Substitutions in a nanobody against valine--tRNA ligase

The target is valine--tRNA ligase from Gammaproteobacteria, possibly a single domain of it: MADLIDKEAELARLAKEVAKLDKDISLAEGKLNNPKFTDKAPAEIIAKEQEKLAQAQQAKEKLLQHKVRIETL

The starting nanobody, numbered sequentially and not by an antibody scheme, is: QVQLVETGGGLVQAGGSLRLSCAASGSISSVKFYGWFRQAPGKEREFVATITTGGGSTYYADSVKGRFTISRDNGKNMVYLQMHSLKPEDTAIYYCAAYVVNTSSGRRLTSYWGQGTQVTVSS

Backbone model:
Amino acid sequence: MADLIDKEAELARLAKEVAKLDKDISLAEGKLNNPKFTDKAPAEIIAKEQEKLAQAQQAKEKLLQHKVRIETL
Amino acid sequence: QVQLVETGGGLVQAGGSLRLSCAASGSISSVKFYGWFRQAPGKEREFVATITTGGGSTYYADSVKGRFTISRDNGKNMVYLQMHSLKPEDTAIYYCAAYVVNTSSGRRLTSYWGQGTQVTVSS
């Protein structure tokens, strides 16, 4: 009825997805924080890293919102 | 910490123009890049334009090149997005972003975002 979702399994799945996004975020932040990259790379390449970072951050926020909903079931 | 506030959104007819403003405050001397992004309903956040604080170099998404111009007023800590020849496809929430490069102790880049301003282009 209510709570047809296996909470532990869904929380474990969400944790794996968040960990993957954390790696993506860390990689993009590392590139954008590196003067060797930002001083040398074409602006197009810098912009693509900015977009990757923005999209990964948004995806993570959505997963964390979903995690909160699952925890309150 | 950096705070960003966007203004200038609204309803405009196709072919029209708008100028978005982003007021930056706080620890803004460390900002390396400013950017504009947009997000339409049901779509992922999309890059629009970026400008460097050092040399003022700019870059635009292909979909807005030639129609949009990003610029800064250093004395007023303002970032602008001048939009011309607007199309219904430009309808979105527009976000200003600031990227602060942390030089101490290997700290990560920090990105700051405004709450966004709605642009609606009617046909």

All structures and binding effects here are model predictions, so experiments might show something different.

The first variant changes the nanobody's tyrosine 99 to threonine and asparagine 102 to lysine, both in CDR3. It looks like a far worse binder in the predictions than the starting design, our initial baseline. Tyr99 rests against target Gln50, and Asn102 makes a backbone hydrogen bond to target Asn33. The variant cannot be placed reliably on the target, and neither substitution can be blamed individually.

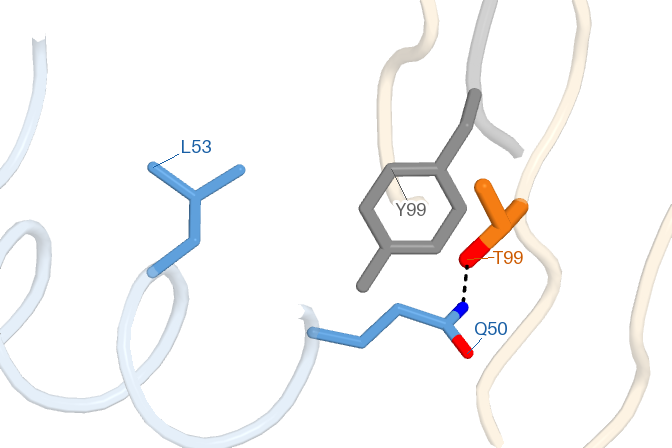
Tyrosine 99 to threonine near target Gln50 and Leu53, with the old side chain gray, the new one orange and target residues blue. The close-ups each come from a single predicted structure, whose polar contacts are dashed; a bond that most other predictions lack is treated as absent in the text.

With valine 101 to tyrosine and arginine 108 to lysine in CDR3, predicted affinity declines sharply. In the baseline, Val101 lies against target Asn33, while Arg108 only grazes target Glu29 and Asn33. No dependable complex emerges to explain the loss, and the baseline stays.

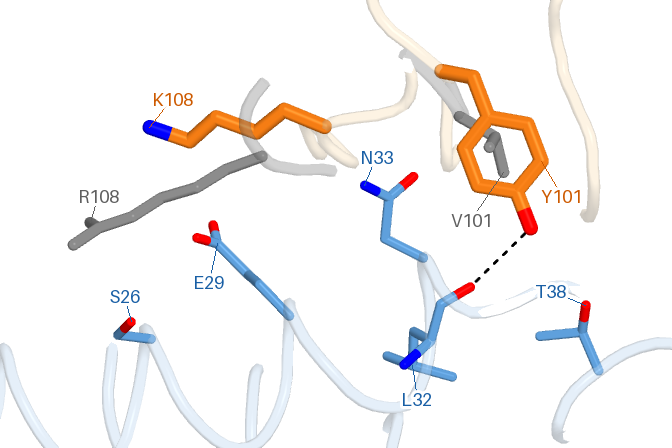
Valine 101 to tyrosine and arginine 108 to lysine, with target Glu29, Asn33 and Thr38.

The affinity of the arginine 108 to asparagine variant is estimated to be higher than the baseline's. Where arginine made glancing contact, Asn108 settles against target Glu29 and hydrogen bonds to the backbone of target Gly30. A short amide seems better placed to reach this helix's backbone than a long, charged side chain. This variant becomes the baseline.

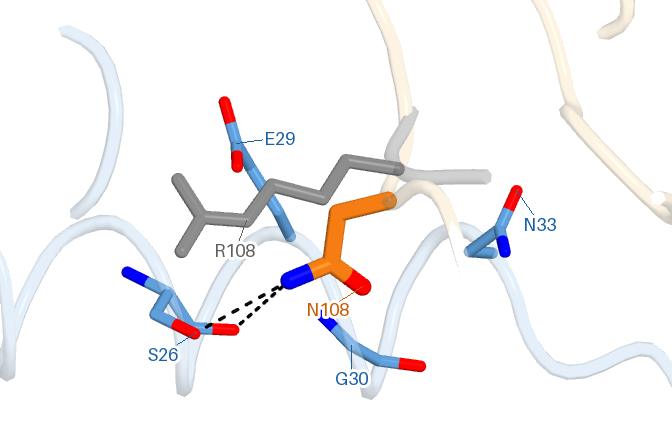
Arginine 108 to asparagine, with target Ser26, Glu29, Gly30 and Asn33.

If leucine 109 is changed to valine in CDR3, binding is expected to be far poorer. Leu109 nestles against target Glu29, Leu32 and Asn33, whereas the variant has no trustworthy bound arrangement. Valine is also hydrophobic, but may be too short to cover this patch. Leucine stays.

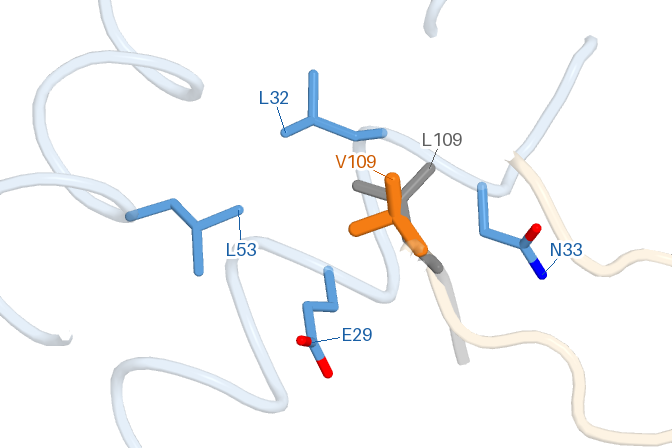
Leucine 109 to valine, with target Glu29, Leu32, Asn33 and Leu53.

Built into the baseline, asparagine 108 to alanine loosens predicted binding. Ala108 merely brushes target Glu29 and Asn33, and its methyl group cannot form the hydrogen bond to target Gly30. Nanobody Phe37 gains contact with target Glu51, apparently too little to compensate, so asparagine is retained.

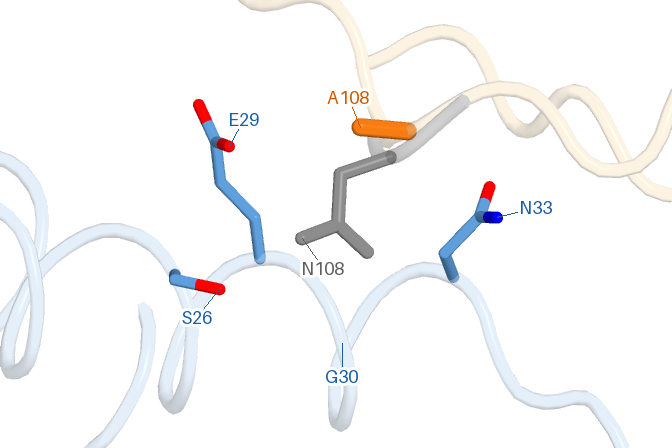
Asparagine 108 to alanine, with target Glu29, Gly30 and Asn33.

The threonine 52 to isoleucine variant looks like a better binder than the baseline when modelled. Thr52, in CDR2, has no lasting contact with the target, while Ile52 lightly touches target Ala43 and Ile46. A larger hydrophobic side chain plausibly suits these nonpolar neighbours. Elsewhere, nanobody Phe37 gains packing against target Glu51, and nanobody Thr50 loses its packing against target Gln50. Ile52 joins Asn108 in the baseline.

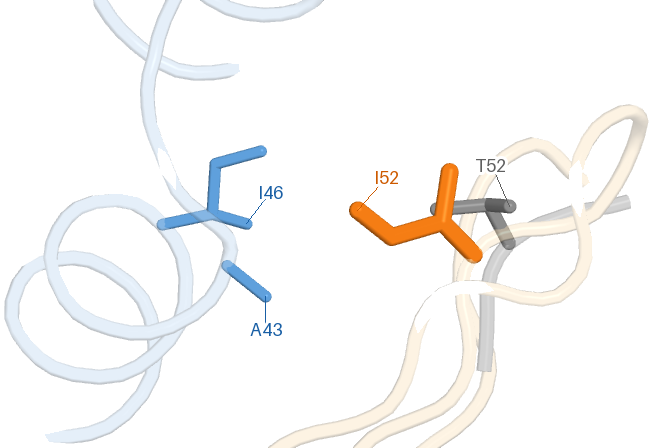
Threonine 52 to isoleucine, with target Ala43 and Ile46.

For leucine 109 to proline, computed affinity falls steeply. Pro109 keeps none of leucine's contacts with target Glu29, Leu32 and Asn33, and nanobody Asn108 loses its hydrogen bond to target Gly30. Lost packing probably matters, and proline's constrained backbone may also disturb the loop. The variant is discarded.

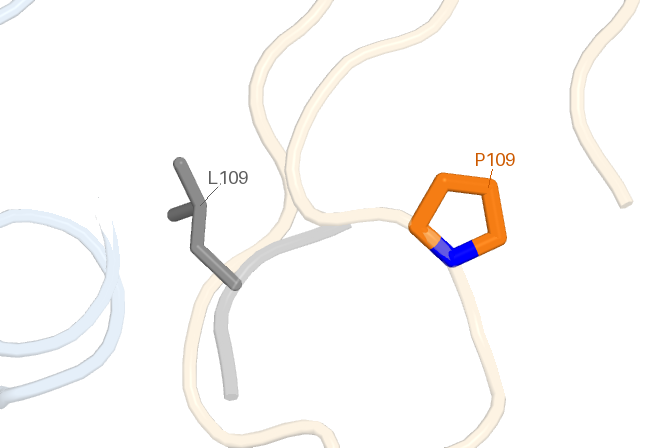
Leucine 109 to proline, with the old nanobody overlaid on the new pose and no target residue near enough to draw.

The leucine 109 to alanine variant's affinity is estimated to be far below the baseline's. Ala109 has no persistent target contact, nanobody Arg107 loses its backbone hydrogen bond to target Asn33, and Asn108 lets go of target Glu29 and Gly30. New contacts, from nanobody Tyr99 to target Leu32 and nanobody Thr110 to target Glu29, do not make up the difference. Taken with valine and proline, this suggests that leucine's reach anchors this part of CDR3, and it is kept.

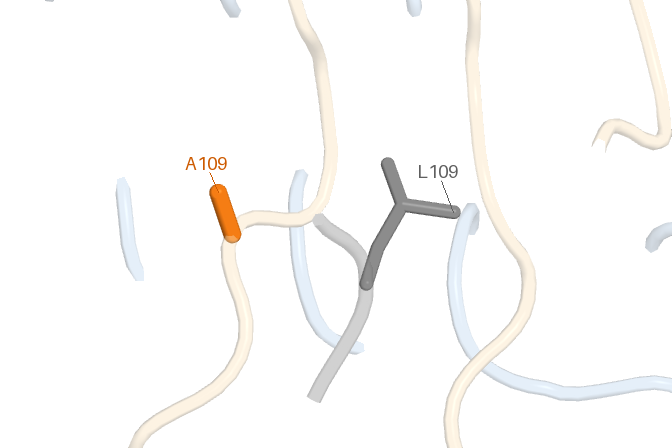
Leucine 109 to alanine, with the old nanobody superimposed on the new pose and no target residue close enough to show.

If valine 101 is changed to tyrosine alone, binding is expected to be much poorer. Tyr101 still lies against target Asn33 and adds a hydrogen bond to target Thr38. However, nanobody Asn108 loses its bond to target Gly30, and Phe37 its packing against target Glu51. The bulky ring may shift the nanobody, so that a new bond costs more than it returns. The baseline stands.

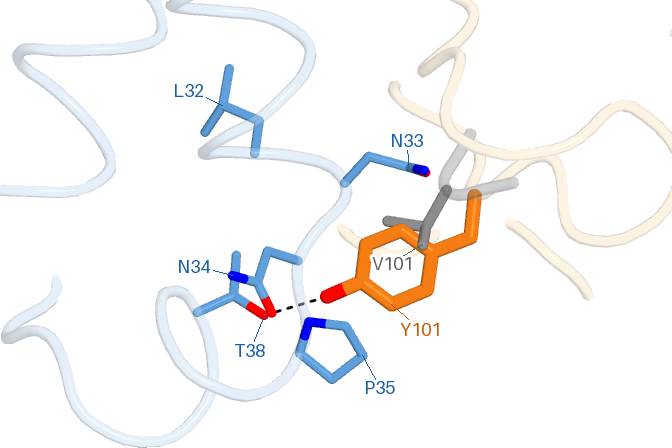
Valine 101 to tyrosine, with target Asn33, Pro35 and Thr38.

Introduced together, phenylalanine 33 to serine in CDR1 and tyrosine 59 to phenylalanine in CDR2 greatly loosen predicted binding. Phe33 normally contacts target Leu32, Thr38 and Ile46, and Tyr59 covers target Ala43, Glu44 and Ala47. The variant yields no convincing complex and is dropped. Removing a ring from a largely hydrophobic patch is the more drastic change, but neither substitution is tested alone.

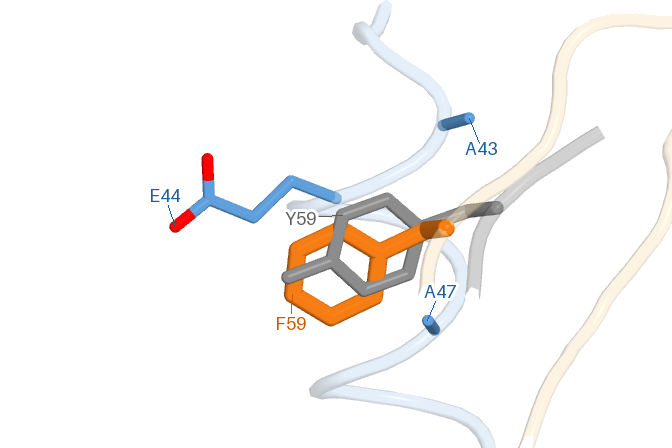
Tyrosine 59 to phenylalanine, with target Ala43, Glu44 and Ala47.

The variant combining glycine 55 to arginine in CDR2 with valine 101 to proline looks like a better binder in the predictions. Gly55 has no stable contact, but Arg55 hydrogen bonds to the backbone of target Thr38, Asp39 and Ala41. Here a helix gives way to a loop, a setting where exposed carbonyl oxygens could suit arginine's hydrogen bond donors. Pro101 touches target Asn33 more lightly than valine did. Nanobody Ile52 now sits firmly against target Ile46, while framework Arg45 loses a backbone hydrogen bond to target Gln55. Both substitutions enter the baseline, their separate contributions unknown.

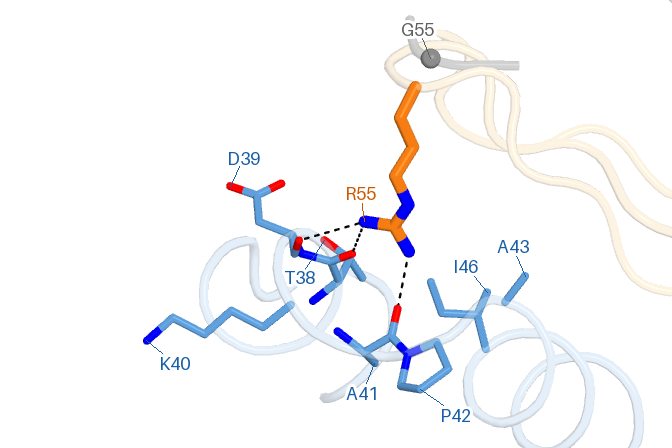
Glycine 55 to arginine, with target Thr38, Asp39, Ala41 and Ile46.

With isoleucine 28 to threonine and asparagine 108 to arginine, modelled affinity declines. Position 28, in CDR1, makes no consistent contact in either form. In this baseline, Asn108 bonds to the backbones of both target Ser26 and Gly30 and rests on Glu29. Arg108 trades these for packing and a backbone hydrogen bond with target Asn33, and nanobody Ser111 loses its bond to target Gln57. Neither substitution is kept.

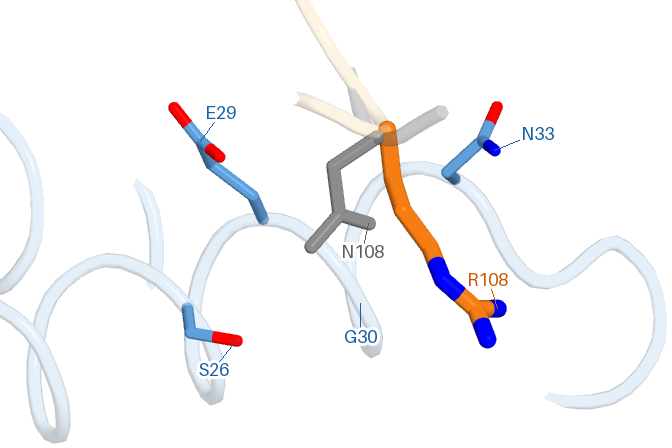
Asparagine 108 to arginine, with target Ser26, Glu29, Gly30 and Asn33.

For arginine 107 to valine with asparagine 108 to leucine, affinity is estimated to be lower than the baseline's. Val107 gives up a faint contact with target Asn33. Leu108 lies against target Glu29 and Asn33, with a backbone hydrogen bond to the latter, but its side chain cannot replace asparagine's bonds. Nanobody Ser111 again loses its bond to target Gln57, and the pair is set aside.

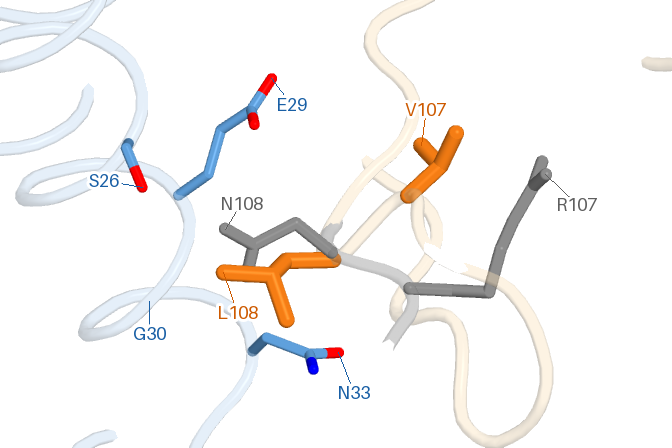
Arginine 107 to valine and asparagine 108 to leucine, with target Ser26, Glu29, Gly30 and Asn33.

If asparagine 108 is changed to arginine alone, binding is expected to be poorer. Arg108 forms a salt bridge with target Glu29 and a backbone hydrogen bond to target Asn33. These apparently do not repay the lost bonds to target Ser26 and Gly30, along with the one from nanobody Ser111 to target Gln57. Matching charges is not enough here, and Asn108 remains.

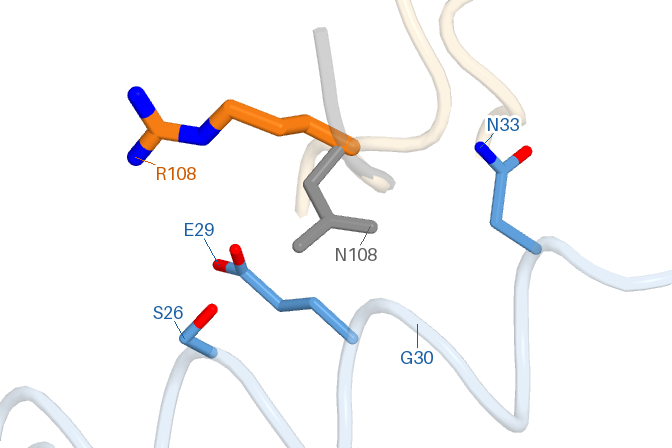
Asparagine 108 to arginine as a single substitution, with target Ser26, Glu29, Gly30 and Asn33.

Placed in the baseline, asparagine 108 to glycine loosens computed binding. Gly108 makes only a backbone hydrogen bond to target Asn33, while nanobody Asn102 loses its own. Asparagine is kept, and since both smaller and larger replacements fare worse, its amide probably matters more than size alone.

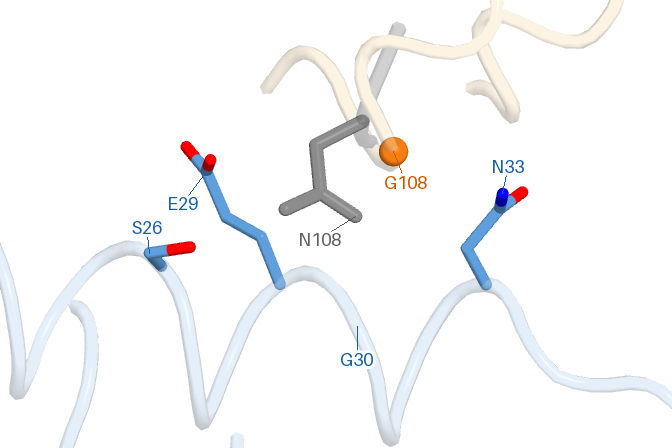
Asparagine 108 to glycine, with target Ser26, Glu29, Gly30 and Asn33.

The asparagine 102 to tyrosine variant is modelled as neither a better nor a worse binder than the baseline. Both residues make a backbone hydrogen bond to target Asn33, which may explain why the side chain makes little difference. The baseline is unchanged.

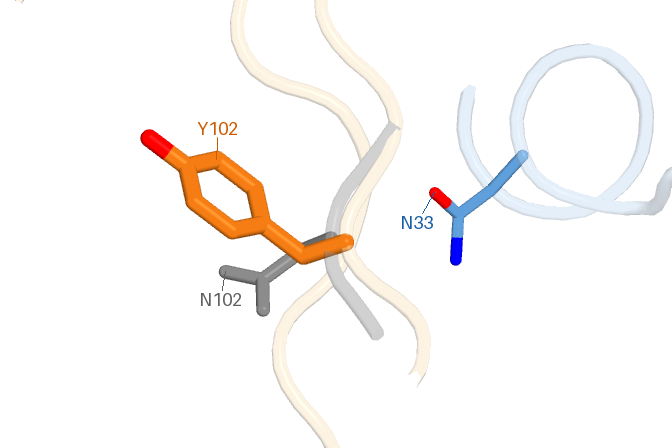
Asparagine 102 to tyrosine, with target Asn33.

With tyrosine 59 to histidine and proline 101 to lysine, predicted affinity declines. His59 preserves the contacts with target Ala43, Glu44 and Ala47. Lys101 presses more closely on target Asn33 than proline does, but nanobody Asn102 loses its backbone bond to that residue. A shifted loop or the smaller ring could be responsible, and neither substitution is carried forward.

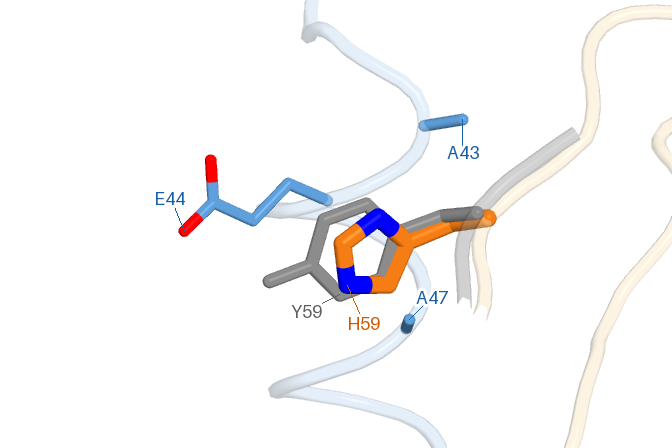
Tyrosine 59 to histidine, with target Ala43, Glu44 and Ala47.

The best design overall carries threonine 52 to isoleucine, glycine 55 to arginine, valine 101 to proline and arginine 108 to asparagine. It is predicted to bind far better than the starting nanobody, with a confidently modelled interface.

Its sequence is: QVQLVETGGGLVQAGGSLRLSCAASGSISSVKFYGWFRQAPGKEREFVATIITGRGSTYYADSVKGRFTISRDNGKNMVYLQMHSLKPEDTAIYYCAAYVPNTSSGRNLTSYWGQGTQVTVSS

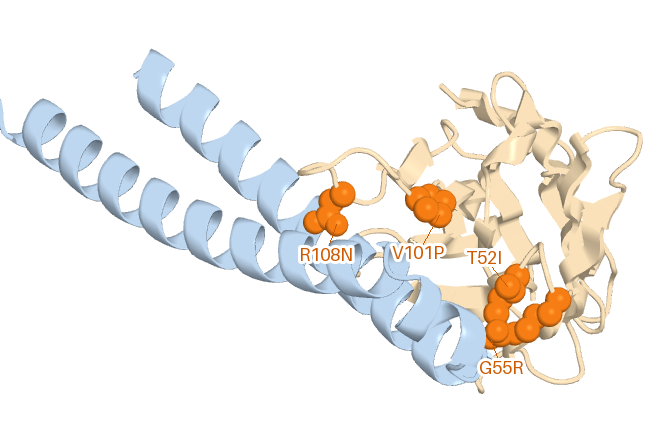
The whole final complex, with the target pale blue, the nanobody pale orange and side chains that differ from the start as orange spheres.

Against this target, the predictions favor a short amide at nanobody position 108, bonding to the backbone of target Ser26 and Gly30, beside a leucine at 109 that covers target Glu29, Leu32 and Asn33. In CDR2, they favor hydrophobic Ile52 against target Ala43 and Ile46. Arg55, reaching the target backbone at Thr38, Asp39 and Ala41, is favored in combination with compact Pro101.

Aromatic nanobody residues supply much of the remaining surface. Phe33, Tyr59 and Tyr99 appear worth keeping, though each is changed only alongside another residue. Framework Phe37, Phe47 and Trp113 line the target helix from Ala47 to Ala54, but go untested. Position 102 bonds through the backbone and accepts either asparagine or tyrosine.

The predictions argue against shortening Leu109, putting a bulky tyrosine at 101, or exchanging Asn108's hydrogen bonds for a salt bridge or hydrophobic contact. They favor new contacts that leave the hold of Asn108 and Leu109 on the target intact.